Researcher: The target is a uroporphyrinogen decarboxylase (URO-D) domain-containing protein from Pentapetalae, and the binder is a minibinder of 72 residues.
Target sequence: PWEAFRTDRVIIFSDILTPLPAAFGVPFDIEEVRGPVIQSPIRDEDALKELHPIDLEKLNSVGESLKILRNEVGDKAAVLGFVGAPWTIATYIVKGGTTRTYTTIKSMYHTSPYVLETLLSHITEAITDYVIYQVKYGAHCIQIFDSWGGELPPHMREHWSKPYIKQVSLQSVFYNLSVYD
Starting binder sequence: DFHPETLPVFDSDGRQVLELRSEDLRRIAAAPRPIEIRGFRATIRRPGDLYFVNLEDRDGNLTIVAFPVRPQ

Predicted structure:
Amino acid sequence: PWEAFRTDRVIIFSDILTPLPAAFGVPFDIEEVRGPVIQSPIRDEDALKELHPIDLEKLNSVGESLKILRNEVGDKAAVLGFVGAPWTIATYIVKGGTTRTYTTIKSMYHTSPYVLETLLSHITEAITDYVIYQVKYGAHCIQIFDSWGGELPPHMREHWSKPYIKQVSLQSVFYNLSVYD
Amino acid sequence: DFHPETLPVFDSDGRQVLELRSEDLRRIAAAPRPIEIRGFRATIRRPGDLYFVNLEDRDGNLTIVAFPVRPQ
């Protein structure tokens, strides 16, 4: 999780991994020591059936936090939002609470590419909606992380990461910020 | 409307790794190919009402900064 930095900007502390999957059918439990843990990872075609379109009402706490921060800062500071990139979130959903490293997801792109592609496409649509949601509720800027990109060879990044990141930007074309001035 | 002179960029550990200035954004937007900004390979896209700045470090980690376009 992110720590808040304080210069002349306000940074909303948000979990970049767990709120979004919970909003589309991948819930988490809170464990006393480990915090949020996904107990039912998506690793096969049957698990894909748990996915549903993003339910923005499940993100109300994020939206309310953004609205409060935006009202508190007015024109004096920026509010920043955060989210993981599609590959980053997919690794978390596939890992759940037990996998030490990237072993499970690396196995999947050899053995179950259809499952992984379907999951990434679903996440990509959800990230796009979540970026727009955060901007509508007060964020001036959204930062999207793909820190796991270095764990993939270049040709695998061209297949499993970059196309989905690009799709986020393409799907955002219908956003109209002038409504919120 | 708030218009910051700079945009801080963070890594996944929450550490600030770059500070983008308006001049940086203009340089990136004017370039026909990716350019280097203080150790990052940078490009920009504007498909609609948002800019998306892609920043790739030497290890291949990608950070994307999305922010609104100001209407003219």
């Amino acid at each position: 999780p992110w720590e808040a930095f304080r210069t002349d900007r306000v940074i909303i502390f948000s979990d970049i991994l767990t709120p979004l999957p919970a909003a589309f059918g991948v819930p988490f439990d809170i464990e006393e020591v480990r915090g949020p843990v996904i107990q039912s990872p998506i690793r096969d075609e049957d698990a894909l059936k748990e996915l549903h379109p993003i339910d923005l009402e499940k993100l109300n706490s994020v939206g309310e936090s953004l609205k409060i921060l935006r009202n508190e800062v007015g024109d004096k500071a920026a509010v920043l939002g955060f989210v993981g990139a599609p590959w980053t979130i997919a690794t978390y959903i596939v890992k759940g609470g037990t996998t030490r490293t990237y072993t499970t997801i690396k196995s999947m792109y050899h053995t179950s590419p259809y499952v992984l592609e379907t999951l990434l496409s679903h996440i990509t649509e959800a990230i796009t909606d979540y970026v727009i949601y955060q901007v509508k509720y007060g964020a001036h800027c959204i930062q999207i992380f793909d820190s796991w990109g270095g764990e993939l060879p270049p040709h695998m990044r061209e297949h499993w990461s970059k196309p989905y990141i690009k799709q986020v930007s393409l799907q955002s074309v219908f956003y109209n910020l002038s409504v919120y001035d | 409307d708030f218009h910051p002179e700079t945009l801080p960029v963070f890594d996944s550990d929450g550490r600030q790794v770059l500070e983008l200035r308006s001049e940086d954004l203009r340089r990136i937007a004017a370039a026909p190919r990716p350019i280097e900004i203080r150790g990052f390979r940078a490009t920009i896209r504007r498909p609609g009402d948002l800019y998306f700045v892609n920043l790739e470090d030497r290890d291949g980690n990608l950070t994307i900064v999305a922010f609104p376009v100001r209407p003219q």

Modeller: Every structure and every effect on binding discussed here is computed; none is measured in an experiment.

Researcher: How would binding to the target shift if the binder took on Asp49Asn and Leu62Lys together? Asp49, in a loop, touches the target's Tyr175 and Leu177 and hydrogen-bonds to the backbone of Asn176 and Leu177. Leu62, on strand 6, pairs backbone to backbone with Asp146 and rests against Ile165.

Modeller: It would probably weaken, and by a large margin, so neither mutation is kept. The model can't place this design on the target with confidence, which leaves no new contacts to read. Both changes alter charge, and Leu62Lys also gives up a greasy side chain, but the pair can't be separated.

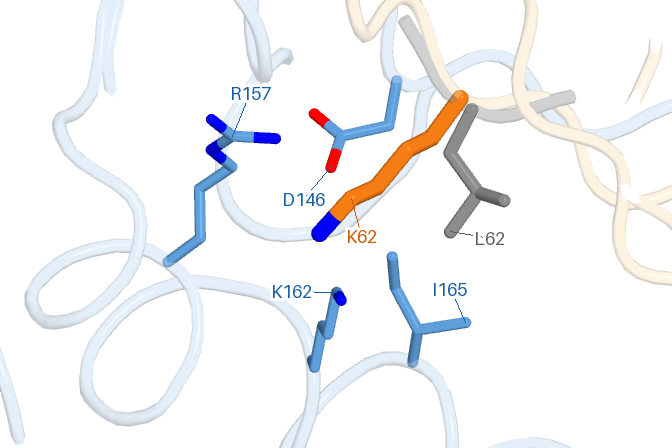
Leu62Lys laid onto the starting design's pose, with the old side chain in gray, the new one in orange and the target's Asp146, Arg157, Lys162 and Ile165 in blue. Here and below, any dashes link polar atoms that lie close in one sampled model; the text follows the consensus of the predictions, so the two can differ.

Researcher: If Phe52Asp and Leu62Lys went into the binder, would the complex with the target be more or less stable? Phe52, on strand 5, lies against the target's Ser169 and Ser172; Leu62 has the contacts I just described.

Modeller: Less stable, according to the prediction, and far less. The starting design remains the current lead. Asp52 hydrogen-bonds to Ser169, and Lys62 keeps its backbone pairing with Asp146 but loses Ile165. The binder also shifts, and Pro47 loses its contact with Ser169. A likely reason is that two hydrophobic side chains become charged, and one hydrogen bond doesn't make up for that.

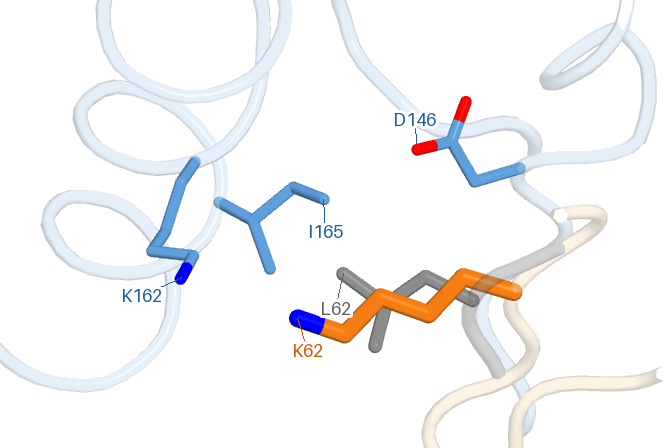
Leu62Lys beside the target's Asp146, Lys162 and Ile165.

Researcher: What happens to binding if we go with Ser12Arg and Phe52Val? Ser12 is in a loop and only grazes the target's Phe145 and Ser147. Phe52 still sits on Ser169 and Ser172.

Modeller: Predicted binding gets much weaker, and both mutations are dropped. The modelled complex is too uncertain to show what either new residue does. Valine is smaller than phenylalanine and arginine is far bulkier than serine, so either could be responsible.

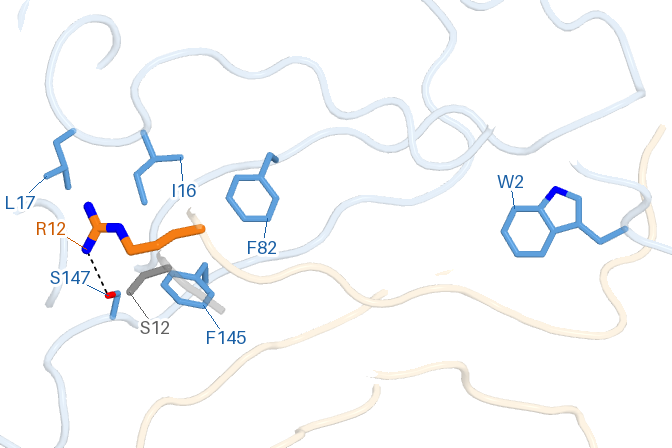
Ser12Arg with the target's Trp2, Ile16, Leu17, Phe82, Phe145 and Ser147.

Researcher: Should Ile64Val plus Pro68Ala be avoided? Both residues are on strand 6. Ile64 pairs through its backbone with the target's Ile144 and packs against Ile144 and Ile165, while Pro68 touches Leu177.

Modeller: Yes, predicted binding drops, though less drastically than in the designs so far. The lead is unchanged. Val64 keeps all the listed contacts of Ile64, while Ala68 leaves Leu177 and meets Tyr180 instead. Both new side chains are smaller, which may thin out the hydrophobic contact, but the contacts don't settle which one matters.

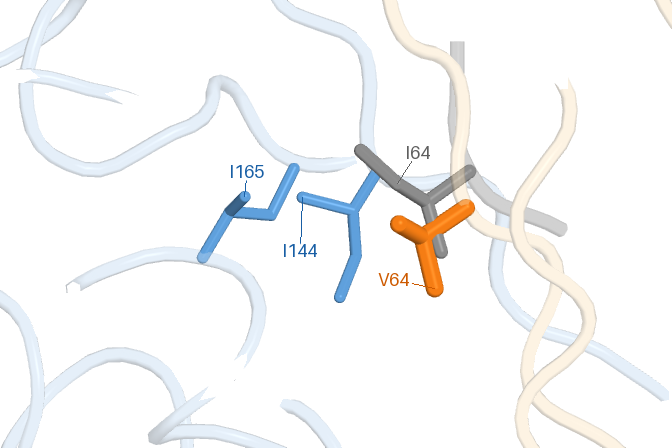
Ile64Val beside the target's Ile144 and Ile165.

Researcher: Rate Phe52Arg with Ile64Met: helps, hurts, or neutral? Phe52 covers the two serines, and Ile64 is the residue paired with Ile144.

Modeller: Hurts, and the predicted loss is large. Neither mutation is carried forward. Again there is no trustworthy placement, so the new contacts are unknown. Putting a charge where an aromatic ring sat is a plausible cause, but Ile64Met changes at the same time.

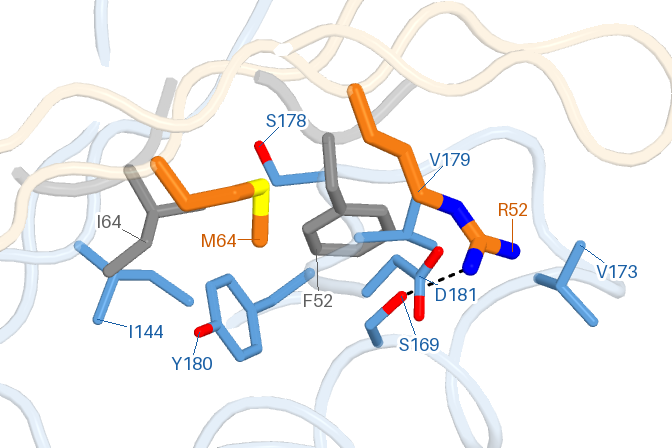
Ile64Met and Phe52Arg, with the target's Ile144, Ser169, Val173, Ser178, Val179, Tyr180 and Asp181.

Researcher: Rank Pro47Glu, Phe52Val and Ile64Leu, taken together, against the current lead: which binds the target more strongly? Pro47, on strand 4, touches Ser169; Phe52 and Ile64 are as before.

Modeller: The current lead, by a wide margin in the prediction, so it stays. Glu47 and Val52 make only faint contact with the target, Glu47 near Ser169, Leu170 and Val173, and Val52 near Ser169. Leu64 keeps its pairing with Ile144 and its contact with Ile165. The binder shifts, and Leu62 loses Ile165. The smaller Val52 probably covers less surface, though Glu47 may share the blame.

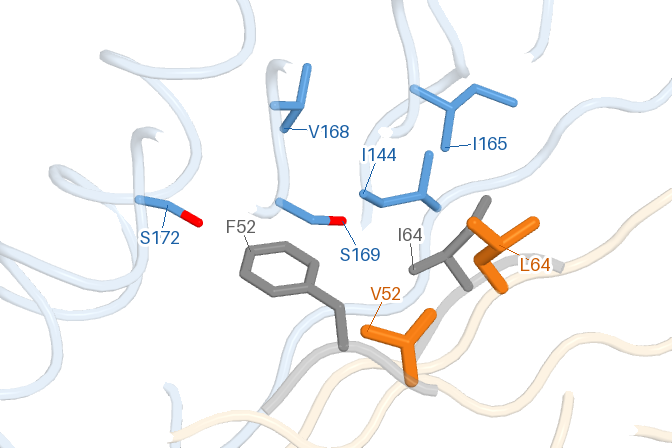
Ile64Leu and Phe52Val near the target's Ile144, Ile165, Val168, Ser169 and Ser172.

Researcher: How would binding to the target shift if the binder took on Leu62Arg alone? Leu62 pairs with Asp146 and packs on Ile165.

Modeller: It would probably not shift, so the mutation isn't adopted. Arg62 keeps the backbone pairing, forms a salt bridge with Asp146 and hydrogen-bonds to Ser161. It also comes close to the target's Arg157, a like charge, and gives up Ile165. The gains and losses seem to cancel.

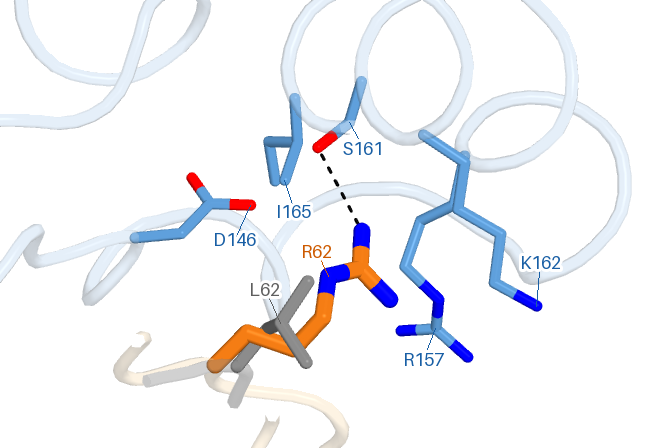
Leu62Arg with the target's Asp146, Arg157, Ser161, Lys162 and Ile165.

Researcher: If Pro47Ala and Ile64Leu went into the binder, would the complex with the target be more or less stable? Pro47 touches Ser169, and Ile64 contacts Ile144 and Ile165.

Modeller: More stable, as modelled, and both mutations are carried forward in a new lead. Ala47 contacts Ser172 and Val173. Leu64 keeps everything Ile64 had and adds Val168. Elsewhere Asp49 loses Tyr175 and the backbone of Asn176, while Arg45 gains Ser169. The extra hydrophobic contact at 64 is a reasonable explanation, but the credit belongs to the pair.

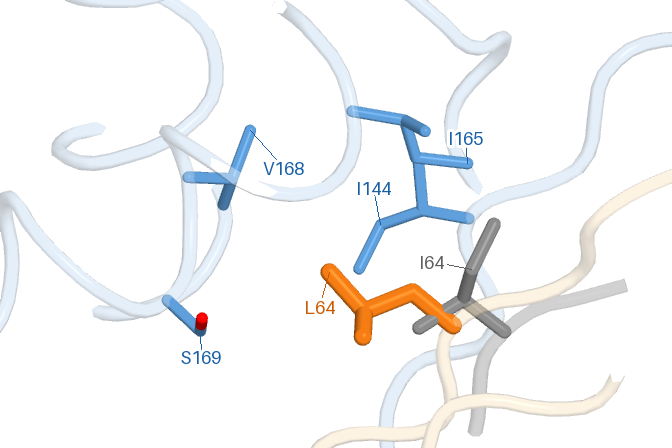
Ile64Leu beside the target's Ile144, Ile165, Val168 and Ser169.

Researcher: What happens to binding if we go with Glu5Gln and Pro8Ser? Glu5, in a loop, has no steady contact with the target. Pro8, on strand 1, packs against Val10.

Modeller: Predicted binding gets far weaker, and the lead keeps Glu5 and Pro8. The model loses confidence in the complex, so no replacement contacts can be described. Serine is more polar than proline and suits a valine less well, which makes Pro8Ser a suspect, though not an isolated one.

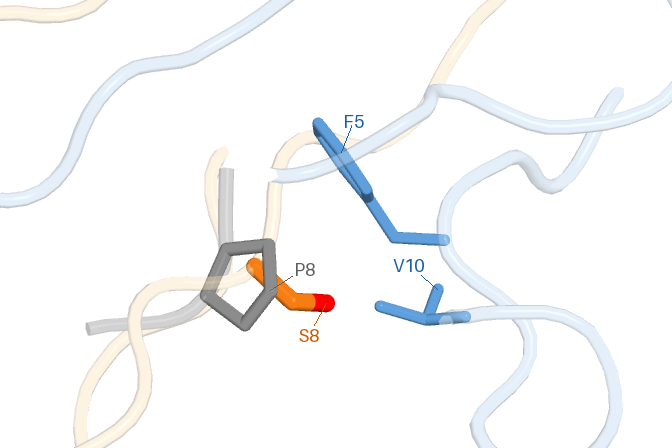
Pro8Ser near the target's Phe5 and Val10.

Researcher: Should Asn54Glu be avoided? Asn54 is on strand 5 and has only a slight touch on the target's Lys166.

Modeller: No, it's predicted to boost binding, and it joins the lead. Glu54 forms a salt bridge with Lys166, at the cost of a contact between Arg45 and Leu170. Since this is the only mutation, the gain belongs to it, and the likely reason is opposite charges meeting.

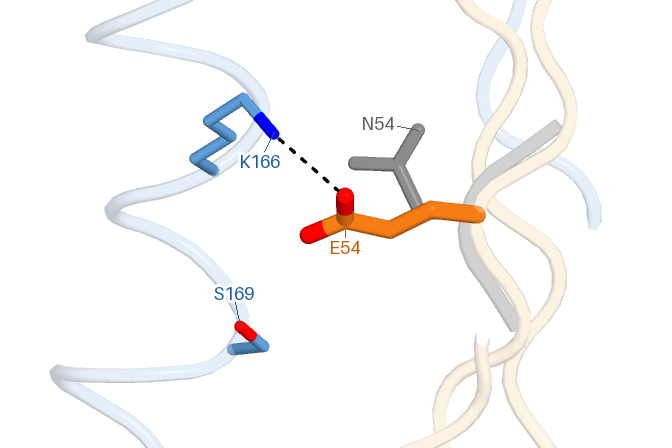
Asn54Glu with the target's Lys166 and Ser169.

Researcher: Rate Phe67Asn: helps, hurts, or neutral? Phe67, on strand 6, packs on the target's Cys141.

Modeller: Hurts, by the prediction, so Phe67 stays. Asn67 only skims His140 and Cys141, and contacts from Ser12 to Ser147 and from the backbone of Gln72 to Arg70 disappear. A small polar side chain probably can't replace the hydrophobic contact of the aromatic ring.

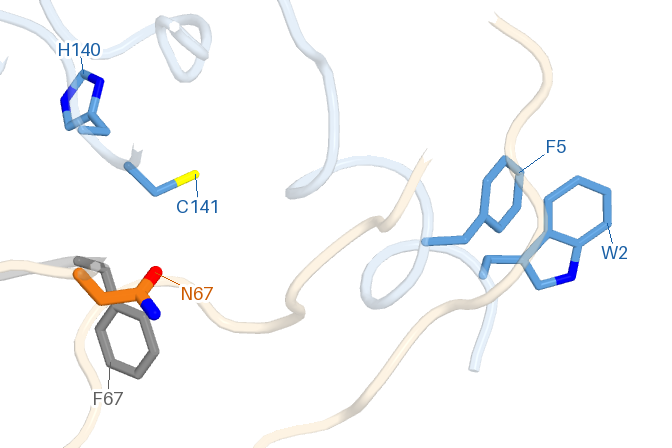
Phe67Asn near the target's Trp2, Phe5, His140 and Cys141.

Researcher: Rank Ala47Leu against the current lead: which binds the target more strongly? Ala47 now contacts Ser172.

Modeller: The current lead is expected to bind more strongly, so Ala47 is retained. Leu47 reaches Ser169 and Val173 but leaves Ser172. More hydrophobic surface doesn't help here; the larger side chain may simply be too big for the spot.

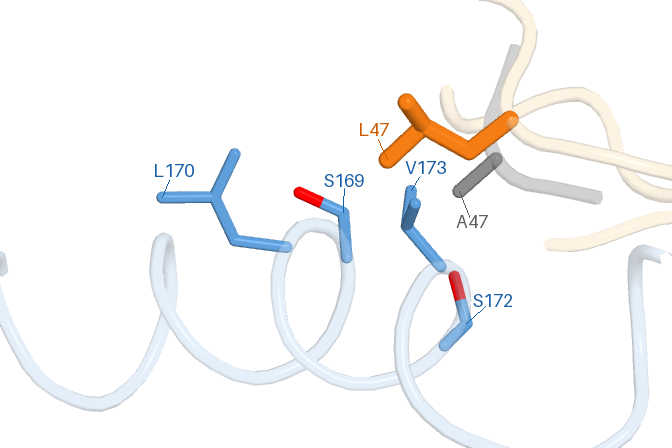
Ala47Leu beside the target's Ser169, Leu170, Ser172 and Val173.

Researcher: How would binding to the target shift if the binder took on Pro8Ile and Glu54Tyr? Pro8 now lightly touches Leu80 and Gln143, and Glu54 holds the salt bridge with Lys166.

Modeller: It would probably weaken a great deal, and neither mutation is kept. Ile8 has the same light contacts as Pro8. Tyr54 packs on Lys166, hydrogen-bonds to its backbone and also hydrogen-bonds to Ser169, but the salt bridge is gone. The binder shifts, and Phe10 loses Phe82. Losing the negative charge beside a lysine probably contributes, though Pro8Ile can't be cleared.

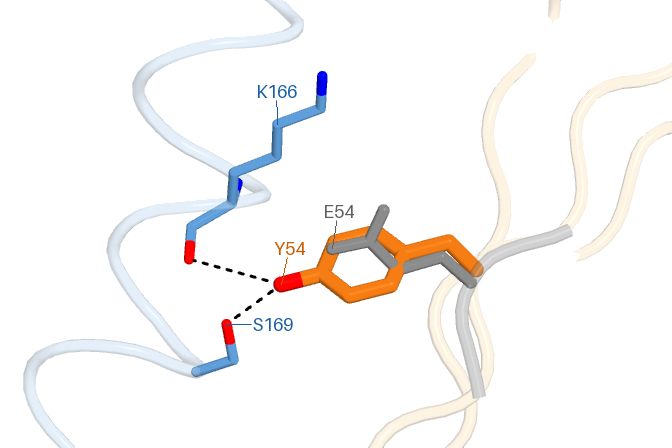
Glu54Tyr with the target's Lys166 and Ser169.

Researcher: If Glu5Lys, Glu19Leu and Arg58Pro went into the binder, would the complex with the target be more or less stable? Residues 5 and 58 are in loops and 19 is on strand 2; none has a steady contact with the target.

Modeller: More stable, by prediction, and all three enter the lead. Yet none of the new residues gains a steady contact, and Phe2 and Pro4 even lose theirs with His140 and Ala78. The contacts don't explain this gain, and nothing shows which of the three matters.

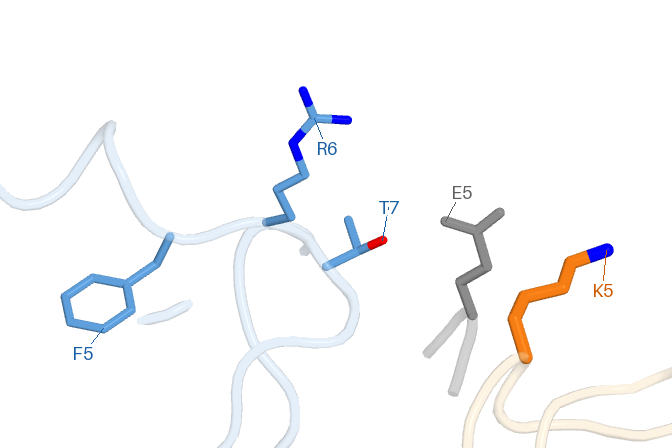
Glu5Lys near the target's Phe5, Arg6 and Thr7.

Researcher: What happens to binding if we go with Pro4Ile and Gln72Asn? Pro4, in a loop, scarcely meets His140. Gln72, in the loop at the chain's end, hydrogen-bonds to the backbone of Val135.

Modeller: It improves in the prediction, and both mutations are carried forward. Ile4 has no steady contact. Asn72 keeps the bond to Val135's backbone and adds one to Ala139's, while its own backbone bonds to Arg70. Asn61 loses its hydrogen bond to Arg157. The added polar contacts at 72 are the likelier source, but Pro4Ile comes along with them.

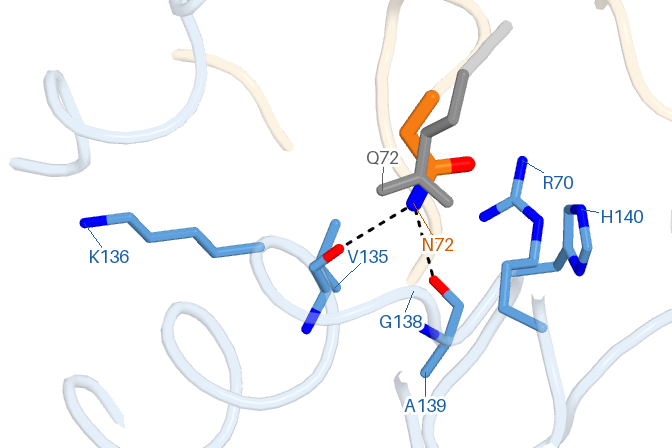
Gln72Asn with the target's Arg70, Val135, Lys136, Gly138, Ala139 and His140.

Researcher: Should Phe52Val with Leu64Ile be avoided? Phe52 packs on Ser169, and Leu64 pairs with Ile144 and packs on Ile144, Ile165, Val168 and Ser169.

Modeller: Yes, predicted binding drops sharply, and the lead keeps Phe52 and Leu64. Val52 barely reaches Ser169. Ile64 still pairs with Ile144, but its side chain now packs only on Ile165. The binder shifts, and Leu7 loses Cys141. Less hydrophobic contact at both positions fits the result, without dividing the blame.

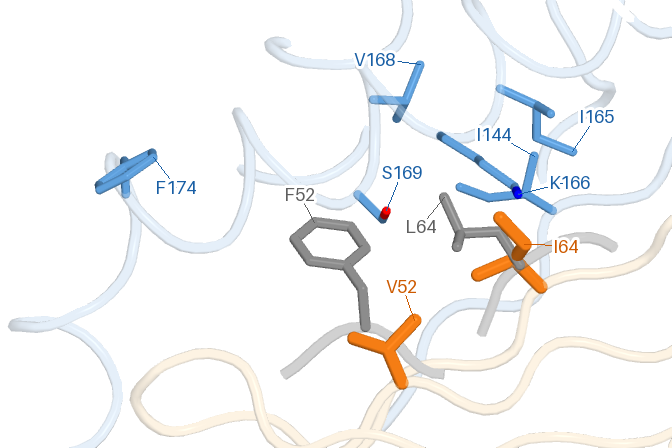
Leu64Ile and Phe52Val near the target's Ile144, Ile165, Lys166, Val168, Ser169 and Phe174.

Researcher: Which design is best overall, then?

Modeller: The current lead, with Pro4Ile, Glu5Lys, Glu19Leu, Pro47Ala, Asn54Glu, Arg58Pro, Ile64Leu and Gln72Asn. It is predicted to bind far more strongly than the starting design, and its modelled interface is confident. Whether it binds in reality is unknown.
Best design sequence: DFHIKTLPVFDSDGRQVLLLRSEDLRRIAAAPRPIEIRGFRATIRRAGDLYFVELEDPDGNLTLVAFPVRPN

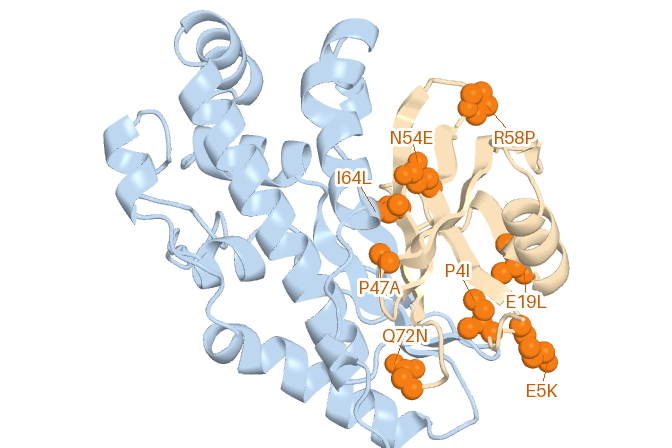
The whole complex, with the target in pale blue, the binder in pale orange and the side chains that differ from the start as orange spheres.

Researcher: What does this target want from a binder?

Modeller: The predictions favor a strand that pairs with the target's own edge: in the best design, Leu64 and Ala66 pair with Ile144 and Ile142. Position 64 wants a hydrophobic side chain, and leucine has the best support, though it is always tested with partners. Phe67 should stay aromatic rather than become asparagine, a change tested alone.

Researcher: And around the target's Ser169 and Lys166?

Modeller: Keep Phe52. Aspartate, arginine and valine there all come with large predicted losses, though never alone. Keep position 47 small: alanine is in the best design, leucine alone does worse, and glutamate appears only in a failing combination. At 54, a negative charge facing Lys166 is the clearest single gain. Position 62 is more tolerant, since arginine alone is neutral; lysine fares badly only alongside other changes.

Researcher: What about the edges of the interface?

Modeller: Asparagine at 72 looks favorable, with some doubt because Pro4Ile arrives with it. Pro8 is best left alone, since serine and isoleucine both sit in much weaker designs, again with partners. The gain from changing 5, 19 and 58 remains unexplained, so it offers no chemical rule. Above all, avoid trading the central hydrophobic side chains for polar or charged ones, and add charge where an opposite charge on the target can meet it.